# Reading side-chain substitutions at a minibinder interface

The target is the periplasmic mercury ion-binding protein.

Target sequence: MSHEKTVLRWASVLSLLTAPTWASIQTVMLSVSSMNCPVCPITVKKALNKVPGVSKTNMNFEKRQAIVTFDDAKTSVDALTRATRDAGYPSVLAGSRNE

Starting minibinder sequence: SNAMTKMAKVIMIAFDEFEKKMSEKGYDEAIKLFGDFHEKNRGITDAKEFFKAFVKENADFFKKNGISEKEAQKIFADADAAVN

Predicted complex (target, then binder):
């Protein structure tokens, strides 16, 4: 009973840190270093878009990157990197401080 | 190379437009046809000539997906102009 009132107080202060489970749309950057041809980005984008829960994929060929927007209740970074690997384009989560 | 980067950008812009105009199945087929055409036609080194040839070879496919040959040519031409 009191959990809803407590959640409302925490939501006003910590809403950026603890989103409701339905609201977890995330955007991540994957490094796809094997993307060495001008056609490669389309194949990678197609593979990522097939993953249930992915709503948007933007490719940056110059930086060898895929920017993927997804529902983290339906999928995960591991599923995204598995999809690109299975398509022949191994990828890793970017965002290391030295990347 | 810079040429490959520009070509990749043109391809991505053009295929974003195709995705808006096609069903999911049509779009997946377009990607396959483009990749197959690229593999068969590595000798076409001019990007504009390459796109024109791709559209001409696959005009029936585009028409079945509601895109005339002229519209498909324009989509690639507009994408090329946006990059170059």
């Amino acid at each position: 009973m009191s959990h809803e009132k407590t959640v409302l107080r925490w939501a006003s202060v910590l809403s950026l840190l603890t989103a409701p489970t339905w609201a977890s749309i995330q955007t991540v950057m994957l490094s796809v270093s094997s993307m060495n041809c001008p056609v490669c980005p389309i194949t990678v984008k197609k593979a990522l878009n097939k993953v249930p829960g992915v709503s948007k994929t933007n490719m940056n060929f110059e930086k060898r990157q895929a920017i993927v927007t997804f529902d983290d209740a339906k999928t995960s970074v591991d599923a995204l990197t598995r999809a690109t690997r299975d398509a022949g384009y191994p990828s890793v989560l970017a965002g290391s401080r030295n990347e | 190379s810079n040429a490959m980067t520009k070509m990749a950008k043109v391809i991505m812009i053009a295929f974003d437009e195709f995705e808006k105009k096609m069903s999911e199945k049509g779009y997946d087929e377009a990607i396959k046809l483009f990749g197959d055409f690229h593999e068969k036609n590595r000798g076409i080194t001019d990007a504009k000539e390459f796109f024109k040839a791709f559209v001409k070879e696959n005009a029936d496919f585009f028409k079945k997906n509601g895109i005339s040959e002229k519209e498909a040519q324009k989509i690639f031409a507009d994408a090329d102009a946006a990059v170059n």

Every structure here is modelled, and each verdict on binding is a prediction drawn from the modelled interface, not a measurement.

## The central hydrophobic contacts

Q: What happens when the binder changes from M to L at position 12, in helix 1, and from Q to E at position 73, in helix 4?

A: The pair is predicted to boost binding greatly, and this variant becomes the incumbent. L12 keeps methionine's contacts with target P41 and M59 and adds I42, while binder I11 gains target V39. Position 73 makes no lasting target contact before or after. Branched leucine plausibly suits this nonpolar patch, though the substitutions are not separated here.

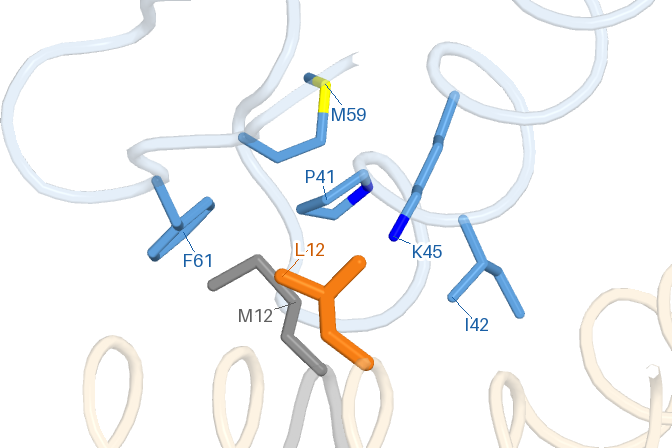
M to L at position 12 beside target P41, I42, K45, M59 and F61, with the old side chain gray, the new one orange and target residues blue. Dashes in these pictures mark polar contacts in a single prediction; only those that persist from model to model count as bonds in the text.

Q: What does F to L at position 34, in the binder's helix 2, do?

A: It outperforms the incumbent in silico and takes its place. Both side chains rest against target V39, so the new contacts arise elsewhere: binder M4 reaches target C37, binder A8 reaches target P41, and binder H38 reaches target P38. Removing the ring may let both helices settle closer.

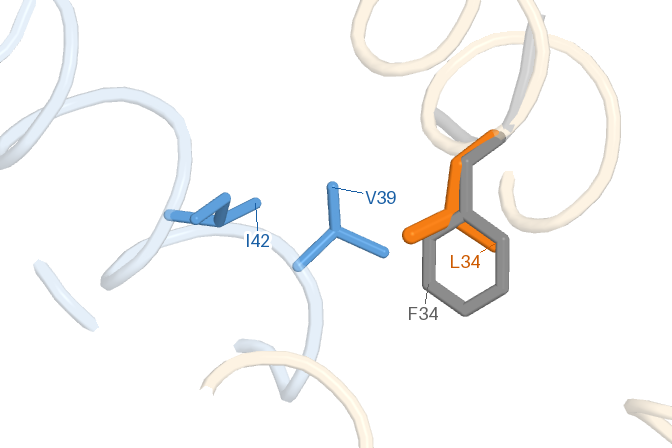
F to L at position 34, with target V39 and I42.

Q: Now take F to L at position 15, in helix 1, with S to G at position 1, the binder's N-terminal tip. What follows?

A: Predicted binding diminishes sharply, so the incumbent stays. L15 touches target I42 as F15 does, but binder A8 loses target P41. Neither residue at position 1 has a steady partner on the target. Leucine may cover I42 less fully than the ring, although the glycine could also contribute.

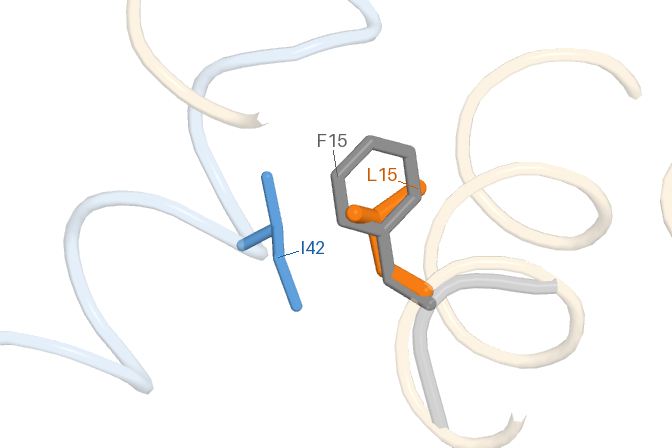
F to L at position 15, with target I42.

Q: How about S to Q at position 1 with F to H at position 15?

A: This variant underperforms badly in silico. Position 1 remains unengaged, and H15 still meets target I42, now with a more polar ring. Binder D16 loses its salt bridge to target K45, binder D28 switches its bridge from target K50 to K46, and binder A8 leaves target P41. Histidine may be a poor partner for a purely hydrocarbon side chain.

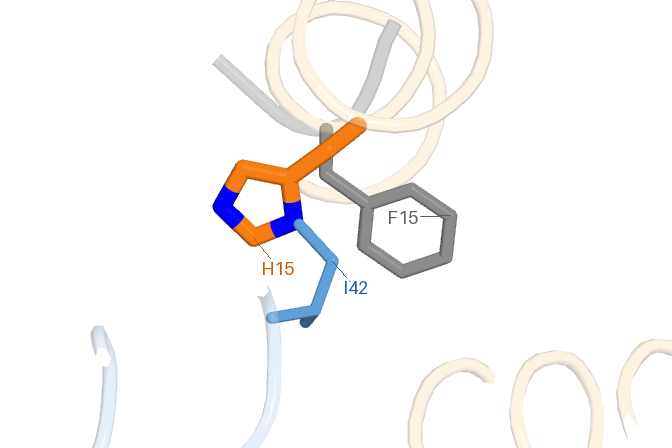
F to H at position 15, with target I42.

Q: What comes of S to T at position 1 and L to V at position 12?

A: Together they are predicted to diminish binding. Where leucine sits firmly against target P41, I42 and M59, valine only grazes P41, I42 and K45. Binder M4 and A8 also lose target C37 and P41, respectively. With position 1 still making no steady contact, valine's shorter reach is the likelier cause.

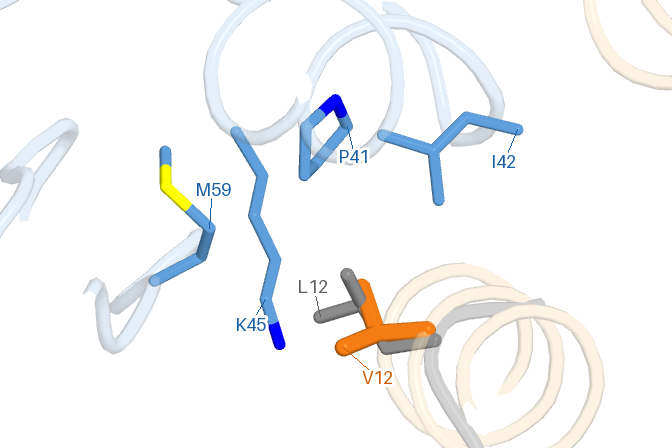
L to V at position 12, with target P41, I42, K45 and M59.

Q: How does helix 1 respond to A to F at position 8 and L to Y at position 12?

A: The variant falls far below the incumbent in silico. F8 keeps target P38 and F61 and trades P41 for N36 and C37, while Y12 adds target K45 to leucine's partners. Binder M4, however, loses target C37, P38 and F61. The rings may crowd the start of the helix away, and new salt bridges from binder K9 and D28 to target E62 and K46 do not rescue it.

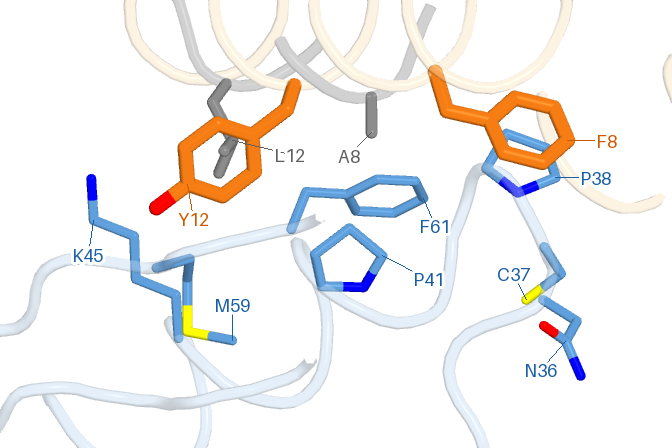
L to Y at position 12 and A to F at position 8, with target N36, C37, P38, P41, K45, M59 and F61.

## Helix 2 and the target's V39 and I42

Q: What is the effect of L to A at position 12 with I to L at position 31, in helix 2?

A: Expected binding diminishes steeply. A12 merely brushes target I42, and L31 keeps I42 but gives up isoleucine's contact with target K46. Binder A8, I11 and H38 lose target P41, I42 and V39, respectively, while binder E24, Y27 and D28 gather around K46. The hydrophobic center seems to loosen, but either substitution could be responsible.

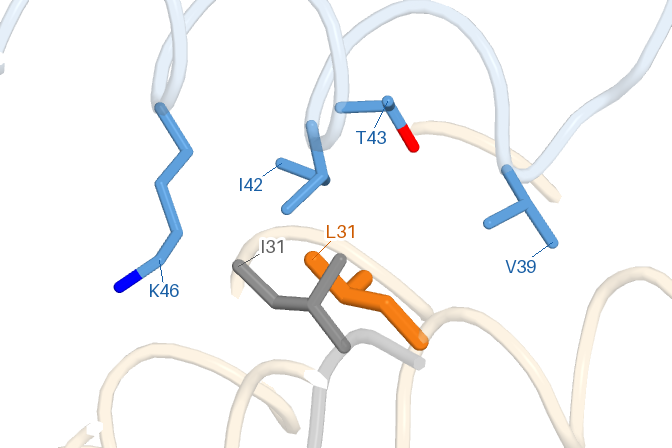
I to L at position 31, with target V39, I42, T43 and K46.

Q: And L to Y at position 34, by itself?

A: It underperforms in silico by a wide margin. Y34 still lies against target V39, but binder M4, A8 and I11 lose target C37, P41 and V39, respectively. The incumbent's leucine now beats both phenylalanine and tyrosine here, which suggests that a ring keeps helix 1 from seating fully.

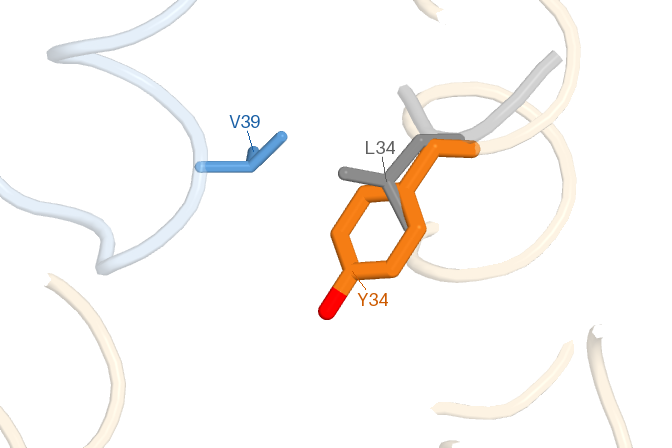
L to Y at position 34, with target V39.

## Helix 1 against the target's P38 and F61

Q: What does A to F at position 8 do alone?

A: A large drop in binding is predicted. F8 exchanges target P41 for C37 while keeping P38 and F61, and binder M4 again loses C37, P38 and F61. This substitution is therefore enough to displace M4 in the model without tyrosine at position 12. The ring probably takes up room that M4 needs.

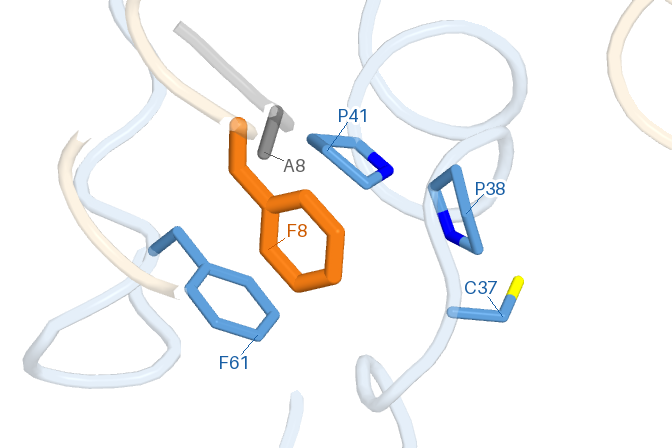
A to F at position 8, with target C37, P38, P41 and F61.

Q: How does A to Q at position 8 compare with the incumbent?

A: It strongly underperforms in silico. Q8 retains alanine's partners and forms a hydrogen bond to the backbone of target C37, and binder K9 gains a salt bridge to target E62. Yet binder M4 loses target F61, which now meets binder K9 and L12. Binder I11 and L12 also lose target V39 and P41, respectively. The longer side chain appears to shift the helix, at a cost the polar bonds do not repay.

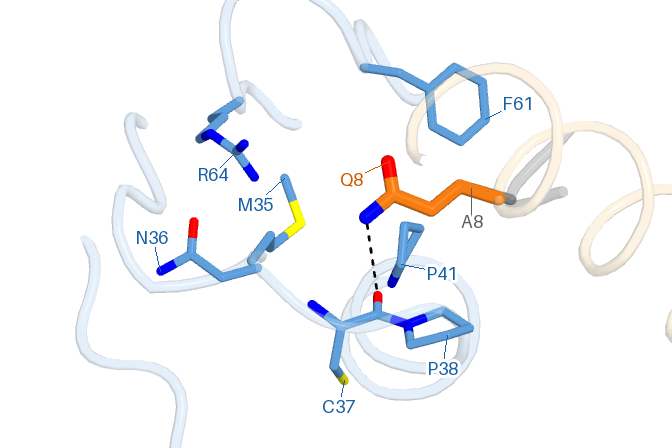
A to Q at position 8, with target M35, N36, C37, P38, P41, F61 and R64.

## The lysine edge and the neighboring hydrophobic patch

Q: What happens with D to T at position 28, in the binder's helix 2?

A: Predicted binding is essentially unchanged, and the incumbent keeps D28. Aspartate's salt bridge to target K50 gives way to threonine leaning against target K46 and hydrogen bonding to it. Binder Y27 also reaches K46. One polar interaction seems to stand in for another. Binder A8 loses target P41 here too, so that loss need not signal a poorer design.

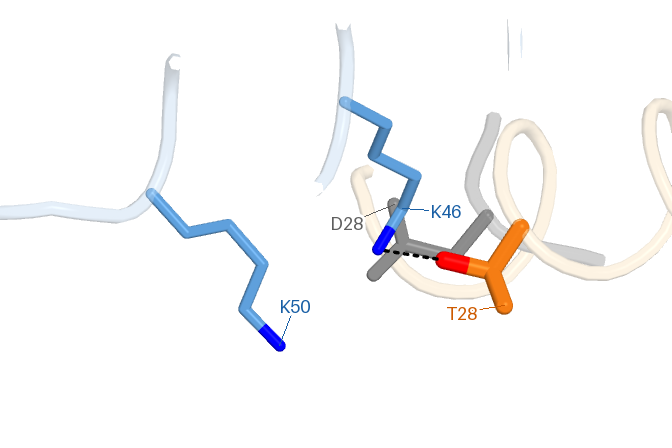
D to T at position 28, with target K46 and K50.

Q: Back in helix 1, what do M to Q at position 7 and L to A at position 12 do?

A: They are predicted to diminish binding. Q7 keeps methionine's contact with target P38, whereas A12 loses target P41 and M59 and only skims I42. Binder I31 picks up target T43. A methyl group probably leaves leucine's space unfilled, though the more polar residue at position 7 may share the cost.

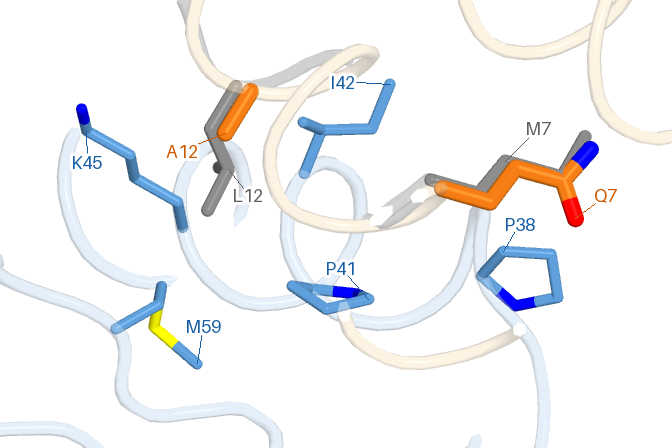
L to A at position 12 and M to Q at position 7, with target P38, P41, I42, K45 and M59.

Q: How does F to H at position 15 fare with position 1 left alone?

A: It underperforms in silico. H15 touches target K45 as well as I42, and the salt bridges from binder D16 to target K45 and binder D28 to target K50 disappear again. This isolates a preference for phenylalanine, plausibly for its larger, nonpolar face. The drop is milder than with Q at position 1, a difference that no direct contact of that residue explains.

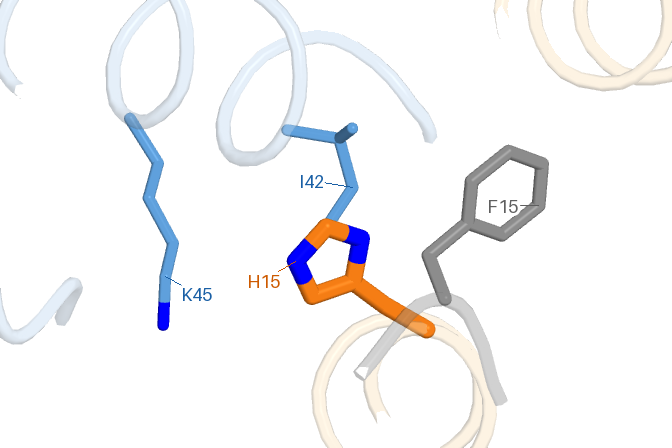
F to H at position 15, with target I42 and K45.

Q: What about S to G at position 1 with D to L at position 28?

A: Modelled binding diminishes greatly. L28 makes only glancing contact with target K46, and target K50 loses its salt bridges to both binder D28 and E24. Unlike threonine, leucine offers these lysines no hydrogen bond, which may explain the difference. G1 has no steady target contact, but its share remains unknown.

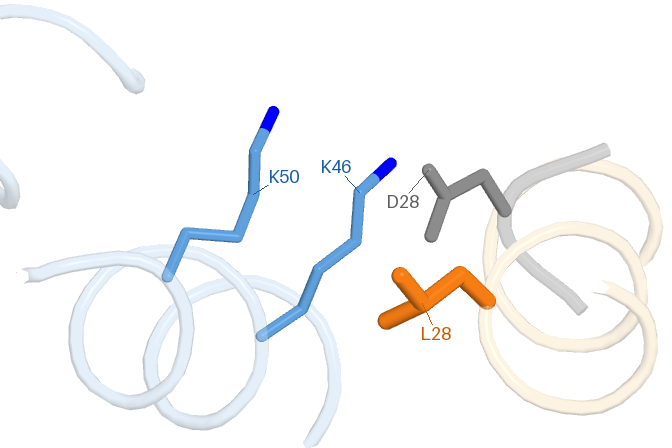
D to L at position 28, with target K46 and K50.

Q: Where does A to V at position 8 leave the design?

A: It underperforms the incumbent in silico. V8 has the same target partners as alanine, P38, P41 and F61, but binder M4, I11 and L12 lose target P38, V39 and I42, respectively. Even modest bulk seems to prop the helix away, although the penalty is smaller than for glutamine or phenylalanine. Valine's lower helix propensity may also count.

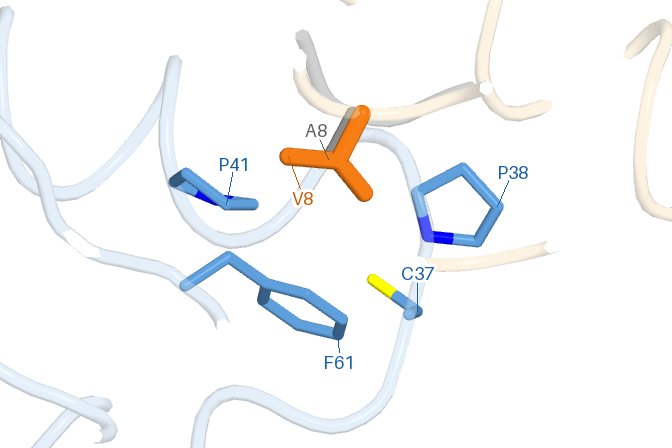
A to V at position 8, with target C37, P38, P41 and F61.

Q: What does D to K at position 28 bring?

A: The substitution is predicted to diminish binding. K28 lies along target K46, but aspartate's salt bridge to target K50 is gone, as is the one from binder E24. A positive charge facing target lysines is probably repelled, whereas aspartate and threonine can both accept their hydrogen bonds.

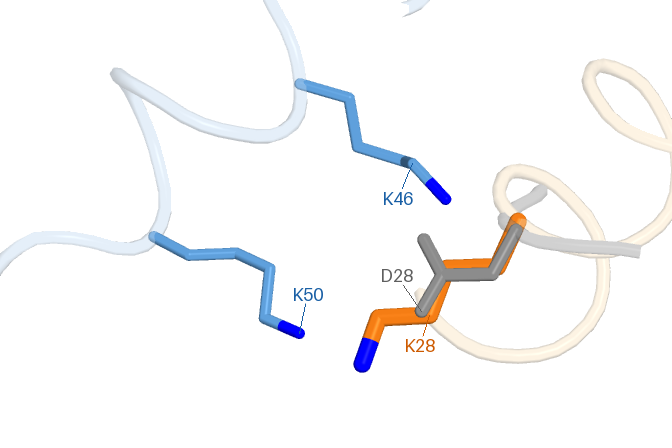
D to K at position 28, with target K46 and K50.

## Helix 1 against the target's P41 and M59

Q: What results from K to F at position 9 and L to T at position 12?

A: In silico, the variant underperforms heavily. Position 9 swaps a faint contact with target E62 for a faint one with F61, so the ring finds little to hold. T12 loses target M59 and only grazes P41 and I42. A short, polar side chain likely suits this patch poorly, though the two effects cannot be separated.

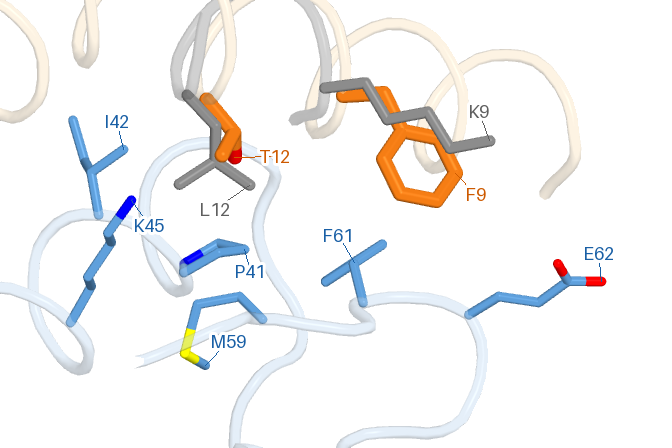
L to T at position 12 and K to F at position 9, with target P41, I42, K45, M59, F61 and E62.

Q: What if L to M at position 12 restores the starting residue?

A: The reversal is predicted to diminish binding. M12 reaches all of leucine's partners plus target K45, while binder A8 loses target P41. The contacts alone do not explain the drop, but flexible methionine may fit less snugly. Since E73 stays in place, this variant shows that leucine itself helps the prediction.

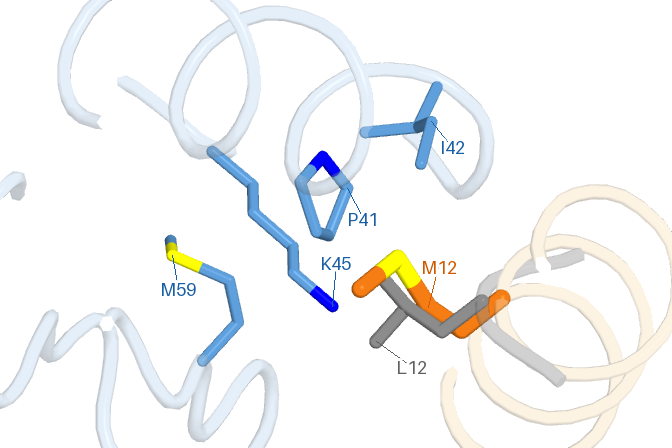
L to M at position 12, with target P41, I42, K45 and M59.

## The whole interface

The best design overall is the incumbent established by the second variant. It carries M to L at position 12, F to L at position 34 and Q to E at position 73, the last never tested alone. It far outperforms the start in silico, with a confidently predicted interface.

Final sequence: SNAMTKMAKVILIAFDEFEKKMSEKGYDEAIKLLGDFHEKNRGITDAKEFFKAFVKENADFFKKNGISEKEAEKIFADADAAVN

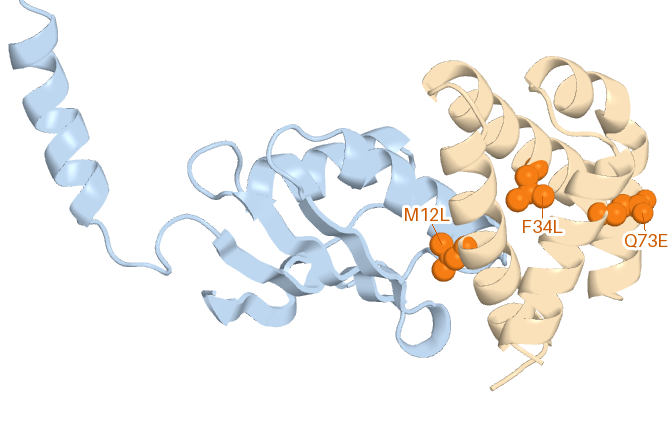
The whole final complex, with the target pale blue, the binder pale orange and the side chains that differ from the start as orange spheres.

The predictions favor a closely fitted hydrophobic face over target P38, V39, P41, I42, M59 and F61. Binder M4, M7, A8, I11, L12 and F15 supply it from helix 1, joined by I31, L34 and H38 from helix 2.

Among the residues tried, position 8 does best with tiny alanine, which seems to leave room for M4. Position 12 favors leucine, long enough to reach target M59 yet compact. Position 15 favors phenylalanine against target I42, and position 34 favors leucine against target V39. At the edge, binder D16 pairs with target K45, and binder E24 and D28 with target K50. Position 28 appears to need an acidic or small hydrogen-bonding side chain.

The predictions argue against bulk at position 8, short side chains at 12, histidine at 15, a ring at 34, and a positive charge or probably a hydrophobic group at 28. They also caution against adding a hydrogen bond or salt bridge at the expense of the hydrophobic fit around it.